Designing a minibinder for a Lactococcus DUF1934 protein

The target is a DUF1934 domain-containing protein from Lactococcus, possibly just one domain of it, and the binder is a 90-residue miniprotein. All structures and binding changes here are computed predictions, not measurements.

Target sequence: MEIIIRNRIVIDGQEEFIRETFEGDVKKLGNKIALYYKNAEEEKVLIKFDDKELSMTRYAEKPVVMRFHKGLPTHTLYEGLGRLEILTDGFHMNEELKHVKLKYRLAQNDIPIGEYRMRIDWKMS

Starting binder: MSRRGGISEIEVTLYIYNDPVDPNLYVVIVQLDVRKGDRRRRRTLVFHVPKSEFSEEKLERIATIAVTGSAIRLDLSAVEVVSLEVEWRN

Structure prediction before any mutation:
């Protein structure tokens, strides 16, 4: 199973595009889809989502959990940075086409950090 | 057993230039040197700052954006800023 993650990052008006491909697994867990892979840091990653929310858990020494919810602010506690606020402005999941897309903004202590668009595709390899 | 435990250490240097096109702007180039064990990475971000808005507070804000943005960009799980230096380049 191939998992493709595309990110468009905008910080202070500057764009960066990142495309990563990982070998992993996809499972249906009730009404949610779960993606499992190892990232470039050799950390296990679990992404779980349905049509309104997504969570990404990175199993580092201390797990890092980012949660995205359409229409509701969320936050992440981040060692060394504190609390990061997440505002999810767009969320679209298509199980038939096998992708999920997010548009979100990050802030720290009311300082806007950046704007993000993430697309995750999964397919047989 | 974990091979990636520990904190990513970040050295931050802000290079300040006069903007070559707009005399009312500074260009602030933020260089981040990131270290975790034997792994080293460098990241650079560019900010344009009106001279009328230039202050230590503004530089601290720029450093915050650069550090946090880079931590997310590089998938760092834990960070510590171990130095922050400002260098004028005129």
């Amino acid at each position: 199973m191939e998992i493709i993650i595309r990110n468009r990052i905008v910080i202070d008006g500057q764009e960066e595009f990142i495309r990563e491909t990982f070998e992993g697994d996809v499972k249906k867990l009730g009404n949610k889809i779960a993606l499992y892979y190892k990232n470039a840091e050799e950390e296990k990653v679990l992404i779980k989502f349905d049509d309104k929310e997504l969570s990404m858990t990175r199993y580092a020494e201390k797990p890092v959990v980012m949660r995205f919810h359409k229409g509701l602010p969320t936050h992440t506690l981040y060692e060394g940075l504190g609390r990061l606020e997440i505002l999810t402005d767009g969320f679209h999941m298509n199980e038939e086409l096998k992708h999920v897309k997010l548009k979100y903004r990050l802030a720290q202590n009311d300082i806007p950090i950046g704007e993000y668009r993430m697309r995750i595709d999964w397919k047989m390899s | 057993m974990s091979r990636r435990g520990g904190i990513s250490e970040i050295e931050v240097t802000l290079y300040i230039y006069n903007d070559p096109v707009d005399p009312n702007l500074y260009v602030v180039i933020v260089q981040l040197d990131v270290r975790k064990g034997d792994r080293r990475r460098r990241r650079t971000l560019v900010f344009h700052v009106p001279k009328s808005e230039f202050s230590e507070e503004k530089l601290e804000r720029i450093a915050t954006i650069a550090v946090t943005g880079s931590a997310i960009r590089l998938d760092l799980s834990a960070v510590e800023v171990v130095s922050l230096e400002v260098e004028w380049r005129n």

Target residues are always marked as such; all others belong to the binder. The starting design lays its helix across the target's strands, with Ile65, Thr68 and Ile72 against a hydrophobic patch that includes target Tyr78, Leu81, Leu84, Leu106, Ile111 and Ile113. Arg39 and Arg41, on the third strand, form salt bridges with target Glu41, while Arg43 and the helix's Arg73 pair with target Glu16. The loop after the helix and the fourth strand add backbone hydrogen bonds. Each candidate is made from, and compared with, the current lead, initially this design.

1. Problem: Is a candidate with Arg43 to Lys, Asp75 to Tyr and Val79 to His expected to keep, gain or lose binding? Solution: It is likely to lose a great deal. No reliable complex emerges, so the new contacts are unknown. Originally Arg43 pairs with target Glu16, Asp75's backbone bonds to target Arg58, and Val79 rests on target Gly80 and Leu81. A bulky tyrosine or a polar histidine may fit these sites badly.

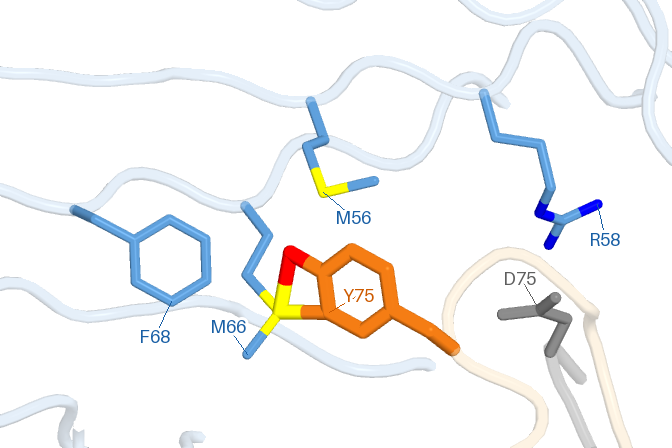
Asp75 to Tyr near target Met56, Arg58, Met66 and Phe68, with old side chains gray, new ones orange and target residues blue. Dashes in these pictures mark polar contacts in a single prediction; the text counts only contacts that most of the models share.

2. Problem: What are Arg4 to Asp, Arg43 to Gln and Phe47 to Glu likely to do to binding? Solution: They are predicted to diminish it sharply. Position 4 stays clear of the target, but neutral Gln43 gives up the salt bridge to target Glu16. Glu47 puts a negative charge against target Asp12, where an aromatic ring used to sit. Lost attraction and added repulsion plausibly combine.

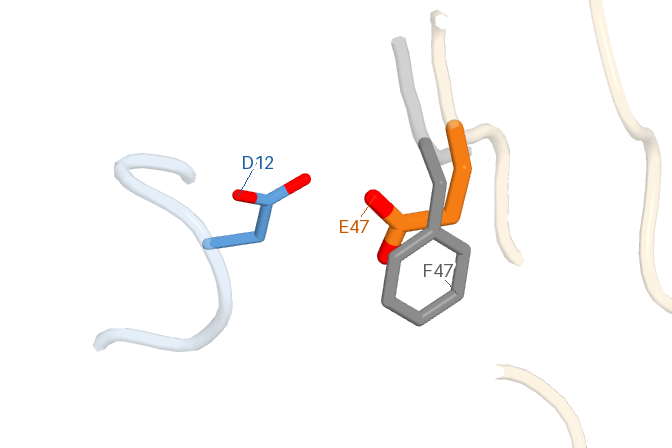
Phe47 to Glu beside target Asp12.

3. Problem: A colleague expects Ile65 to Thr, Val67 to Ile and Arg73 to Val to weaken binding. Do the predictions agree? Solution: Yes, and by a wide margin. The binder shifts, and the smaller, more polar Thr65 trades packing on target Ile111 and Ile113 for target Ile9, Ile11 and Tyr116. Ile67 still only grazes target Leu81. Val73 cannot form a salt bridge with target Glu16, and Arg43 loses that partner too. The new contacts apparently fail to compensate.

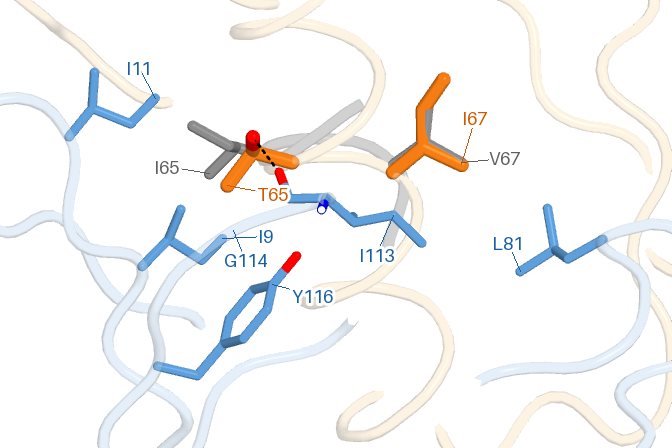
Ile65 to Thr and Val67 to Ile near target Ile9, Ile11, Leu81, Ile113 and Tyr116, with the old binder laid onto the new pose.

4. Problem: Is the predicted binding with Val46 to Arg and Arg61 to Glu better, worse or tied? Solution: Better, and this candidate becomes the current lead. Position 46 keeps its backbone hydrogen bond to target Gln14, and position 61 still lies against target Ile111. Phe47 now reaches target Ile11, while Thr68 loses packing on target Gln108. These small changes do not clearly explain the gain, and neither substitution can be credited alone.

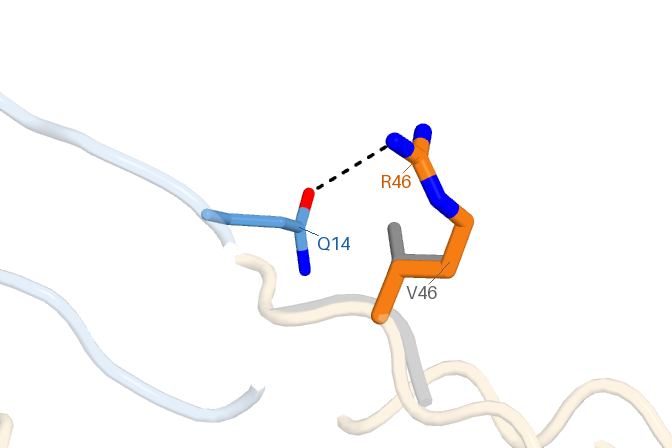
Val46 to Arg beside target Gln14.

5. Problem: How do Leu76 to Ala and Ser77 to Phe look for binding? Solution: Very poor; predicted binding falls steeply. In the loop after the helix, Phe77 gains packing on target Val64, but Ala76 lacks leucine's backbone bond to target Arg58. Elsewhere Arg41 separates from target Glu41, and Phe47 from target Ile11. Reshaping this loop may unsettle distant contacts.

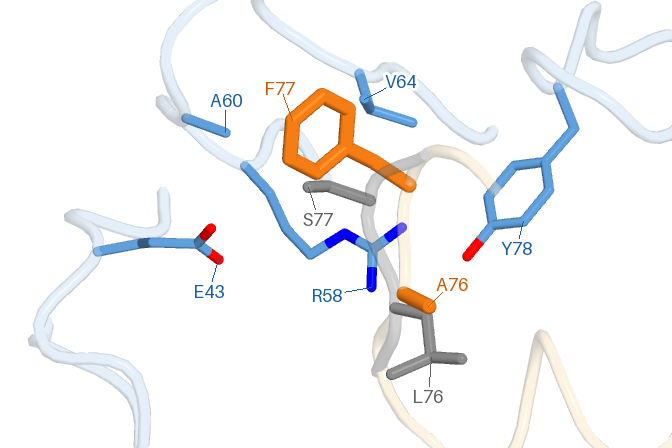
Ser77 to Phe and Leu76 to Ala near target Glu43, Arg58, Ala60, Val64 and Tyr78.

6. Problem: Should we expect Arg43 to Gly, Gly69 to Lys and Leu76 to Val to keep, gain or lose binding? Solution: Expect a heavy loss. The binder finds no dependable placement. Gly69 lies close to target Ile11, Ile113 and Tyr116, probably an unwelcoming site for a long, charged lysine. Gly43 has no side chain to pair with target Glu16, and branched Val76 may distort the loop that bonds to target Arg58 and Tyr78.

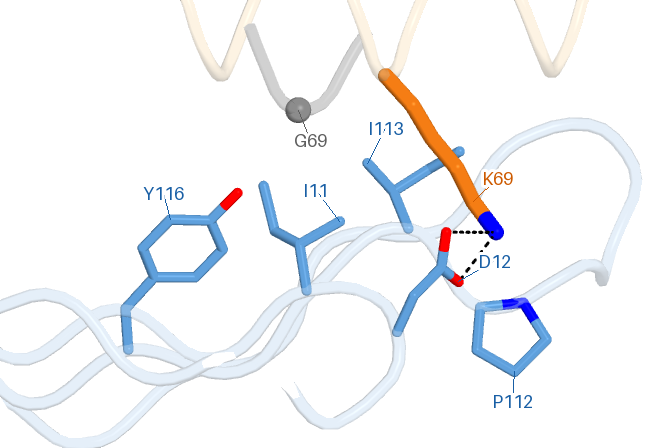
Gly69 to Lys near target Ile11, Asp12, Pro112, Ile113 and Tyr116.

7. Problem: What is the likely effect of Lys36 to Ala, Phe47 to Leu and Val79 to Ala? Solution: Predicted binding is much weaker. Ala36 drops a faint contact with target Glu41, and Leu47 no longer reaches target Ile11. Ala79 keeps its backbone bond to target Glu79 but loses packing on target Gly80. In the helix, Thr68 comes off target Leu81 and Leu84, and Ile72 off target Tyr78, suggesting that smaller side chains at the edges loosen the center.

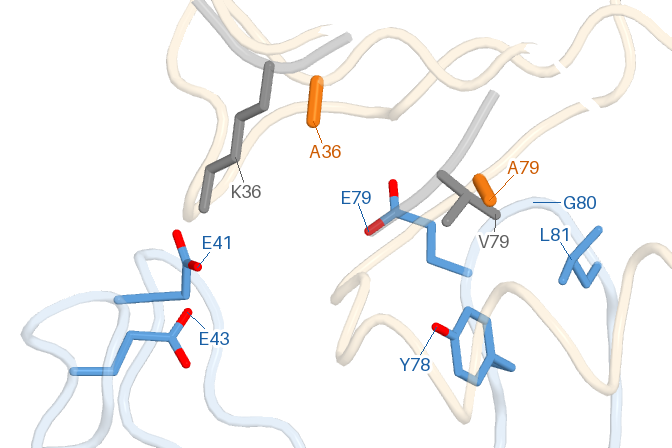
Val79 to Ala and Lys36 to Ala near target Glu41, Glu43, Tyr78, Glu79, Gly80 and Leu81.

8. Problem: Is it true that Phe47 to Leu, Ile65 to Phe and Ala78 to Leu give poorer predicted binding than the current lead? Solution: Yes, far poorer. No trustworthy arrangement is found. In the current lead, Ile65 fits against target Ile111 and Ile113, and Ala78 against target Glu79, so larger side chains may crowd both sites. Leu47 again removes the ring that meets target Ile11.

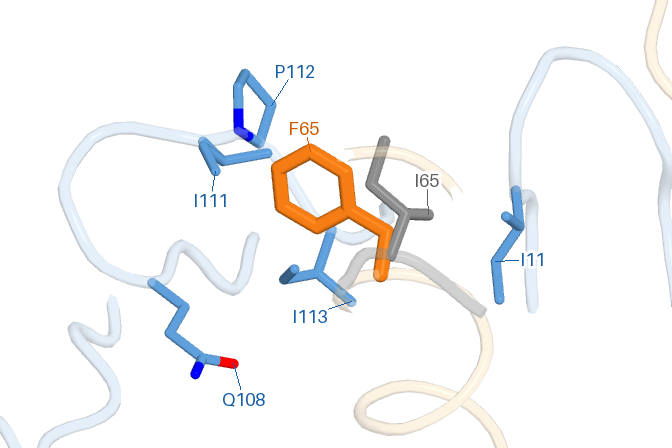
Ile65 to Phe, laid onto the earlier design's pose, near target Ile11, Gln108, Ile111, Pro112 and Ile113.

9. Problem: How would you tag Glu61 to Lys with Ile72 to Ser: better, worse or tie? Solution: Far worse, by prediction. Ile72 nestles among target Tyr78, Leu84 and Leu106, whereas small, polar Ser72 merely brushes target Leu106. Lys61 also loses contact with target Ile111. Emptying the hydrophobic site is the likelier cause, though the substitutions are not separated.

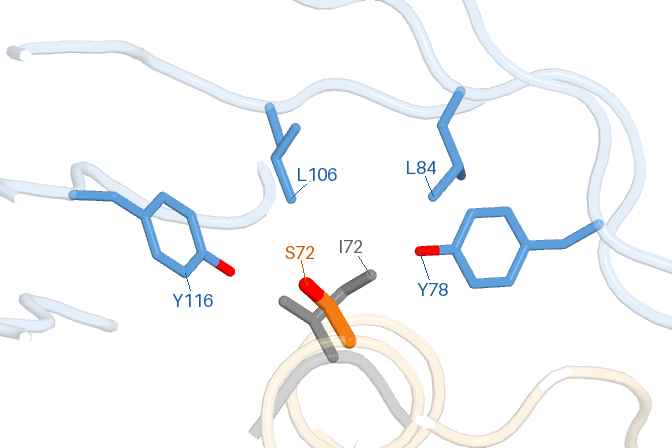
Ile72 to Ser near target Tyr78, Leu84, Leu106 and Tyr116.

10. Problem: What is the outlook with Arg39 to Asn, Val67 to Tyr and Ser77 to Arg? Solution: Bleak; modelled binding deteriorates greatly. Tyr67 gains packing on target Leu81, and Arg77 forms a salt bridge with target Glu79. However, target Glu41 loses its pairing with both position 39 and Arg41, and Thr68 leaves target Leu84. The new contacts seem worth less than the old.

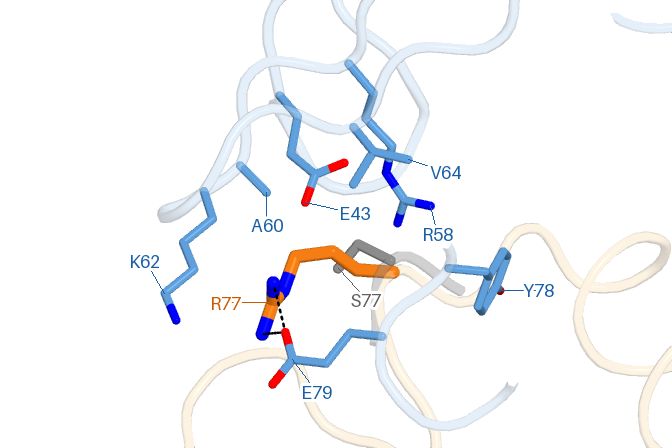
Ser77 to Arg near target Glu43, Arg58, Ala60, Val64, Tyr78 and Glu79.

11. Problem: With Arg43 to Ser and Glu61 to Asp, is the binder expected to keep, gain or lose binding? Solution: Likely to lose it, though less drastically than in the previous candidate. Asp61 preserves both the charge and the contact with target Ile111. Short, neutral Ser43 cannot reach target Glu16, making that missing salt bridge the natural suspect.

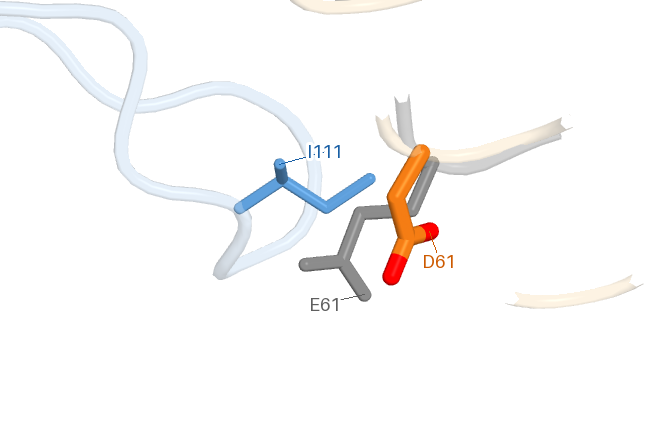
Glu61 to Asp beside target Ile111.

12. Problem: What are Lys36 to His, Gly69 to Leu and Leu76 to Gln likely to do to binding? Solution: They are expected to diminish it. The binder docks differently, with Leu69 against target Leu106. Gln76 bonds to the backbone of target Arg19, replacing the loop's bonds to target Arg58 and Tyr78, and His36 makes no lasting contact. Leucine may be too large for position 69 in the original arrangement.

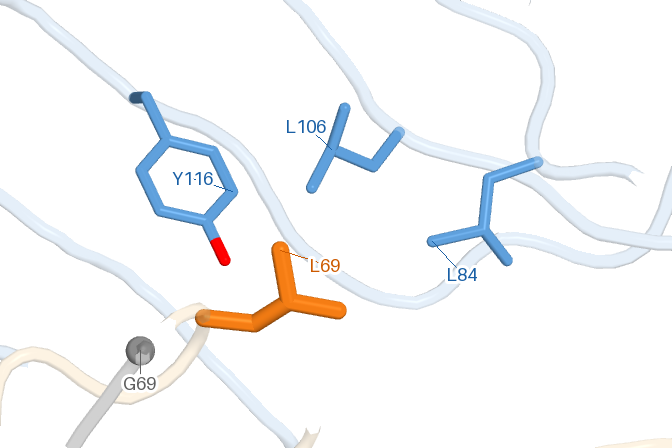
Gly69 to Leu near target Leu84, Leu106 and Tyr116, with the old binder laid onto the new pose.

13. Problem: A colleague expects poorer binding from Ile7 to Met and Arg46 to Lys. Is that the prediction? Solution: No, predicted binding is comparable, and the current lead stays. Met7 turns a glancing contact with target Glu79 into packing, without evident benefit. Lys46 keeps the positive charge and the bond to target Gln14, which runs through the backbone and needs no particular side chain.

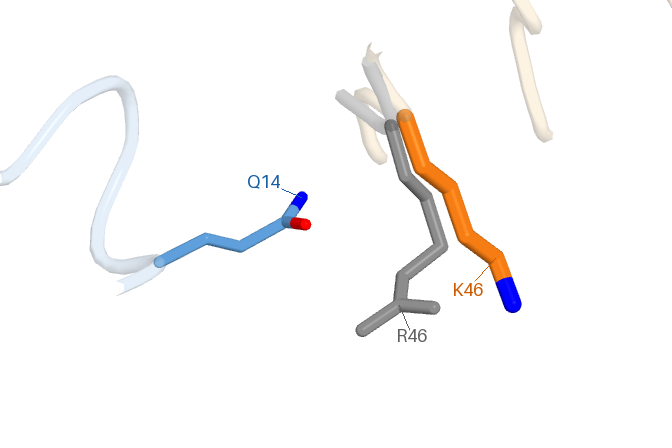
Arg46 to Lys beside target Gln14.

14. Problem: Better, worse or tie for Glu61 to Asn, Ile72 to Gly and Ala78 to Val? Solution: Predicted to be much worse. The complex cannot be placed with confidence. Gly72 removes the side chain that meets target Tyr78, Leu84 and Leu106, and may destabilize the helix too. Changes beside target Ile111 and Glu79, from Asn61 and Val78 respectively, could also contribute.

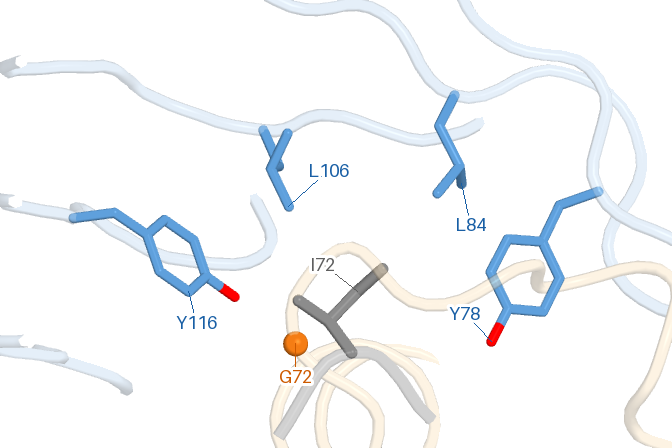
Ile72 to Gly, laid onto the earlier design's pose, near target Tyr78, Leu84, Leu106 and Tyr116.

15. Problem: How do His48 to Asn, Gly69 to Ala and Asp75 to Glu look for binding? Solution: Promising; predicted binding improves, and this becomes the current lead. Asn48 retains the backbone bond to target Asp12. Ala69 adds a methyl group against target Ile11, and alanine generally suits a helix better than glycine. The longer Glu75 hydrogen-bonds to target Asn39 and lies along target Arg58, though it remains near negative target Glu20. These gains plausibly outweigh the lost contacts of Arg46 with target Gln14 and Thr64 with target Ile111.

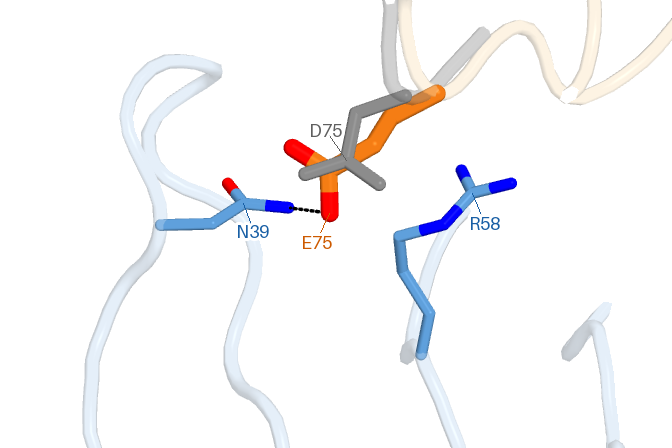
Asp75 to Glu near target Asn39 and Arg58.

16. Problem: Is a candidate with Arg3 to Gly and Ser8 to Ala expected to keep, gain or lose binding? Solution: Likely to keep it, so the current lead stands. Neither position, near the binder's N-terminus, holds a contact before or after. Lys36 picks up salt bridges with target Glu41 and Glu43, but no clear advantage follows.

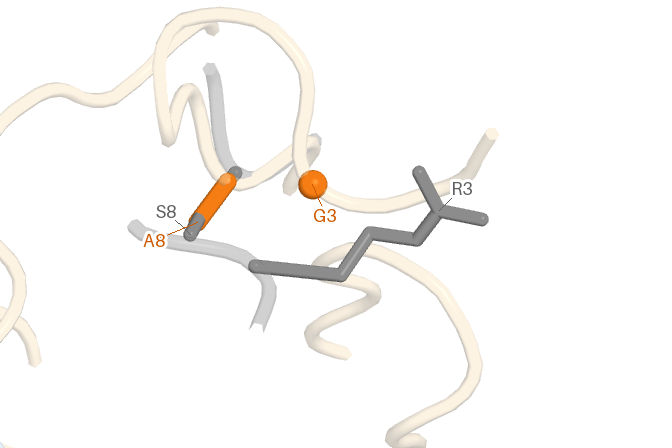
Arg3 to Gly and Ser8 to Ala, with no target residue close enough to be drawn.

17. Problem: What will Ile7 to Thr, Ile72 to Met and Glu75 to Asn likely do to binding? Solution: Very little change is predicted, and they are not carried forward. Thr7 drops a marginal contact with target Glu79. Met72 still covers target Leu84 and Leu106 and adds target Tyr78, suggesting that another sizable hydrophobic residue can serve here. Asn75 gives up the bond to target Asn39 but avoids repulsion from target Glu20, perhaps an even trade.

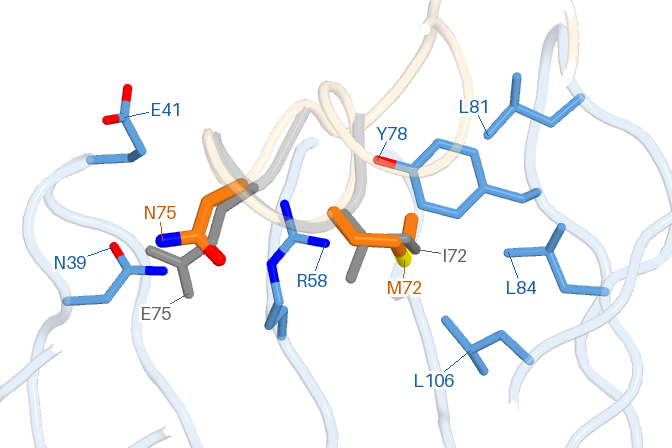
Glu75 to Asn and Ile72 to Met near target Asn39, Glu41, Arg58, Tyr78, Leu84 and Leu106.

18. Problem: Is it true that Gly5 to Ser, Phe54 to Leu and Ser70 to Ala are predicted to weaken binding? Solution: No, computed binding is about equal, leaving the current lead in place. Position 5 only skims target Glu61 either way, and positions 54 and 70 form no lasting contact, which probably explains the indifference.

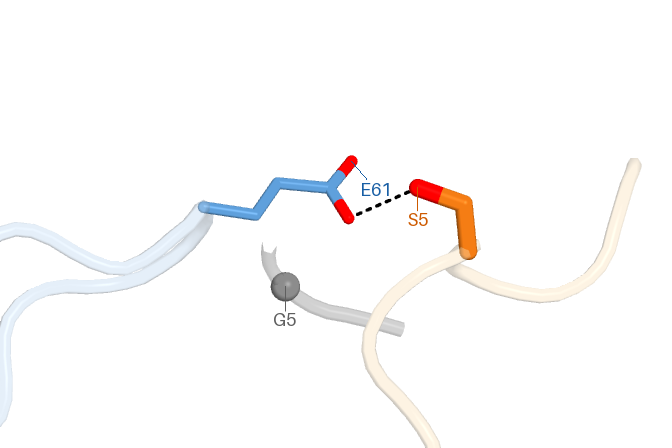
Gly5 to Ser near target Glu61, with the old binder laid onto the new pose.

The best design overall is candidate 15, which carries Val46 to Arg, His48 to Asn, Arg61 to Glu, Gly69 to Ala and Asp75 to Glu. Its interface is confidently modelled, and it is predicted to bind better than the starting design.

Final binder: MSRRGGISEIEVTLYIYNDPVDPNLYVVIVQLDVRKGDRRRRRTLRFNVPKSEFSEEKLEEIATIAVTASAIRLELSAVEVVSLEVEWRN

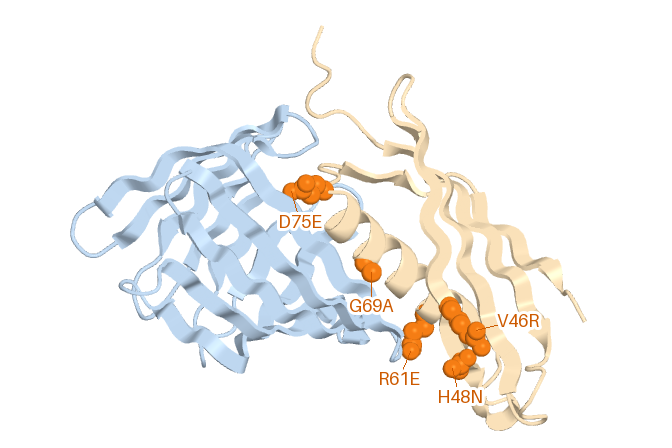
The whole final complex, with the target pale blue, the binder pale orange and side chains that differ from the start as orange spheres.

What does this target want? Because substitutions came in groups, advice on single positions is inference. The predictions favor a helix fitted closely to the hydrophobic patch: Ile65 against target Ile111 and Ile113, Thr68 against target Leu81 and Leu84 with a hydrogen bond to target Gln108, a small alanine at 69, and isoleucine or methionine at 72. Phe47 and Val79 appear to secure the edges.

Around this center, the predictions favor arginines at 39 and 41 for target Glu41, and at 43 and 73 for target Glu16. Glutamate or asparagine suits position 75, while Leu76, Ser77 and Ala78 are best left alone, preserving the nearby backbone bonds to target Arg58, Tyr78 and Glu79. The predictions disfavor removing those arginines, shrinking position 72, putting bulk at 69, 77 or 78, and placing an acid at 47 beside target Asp12.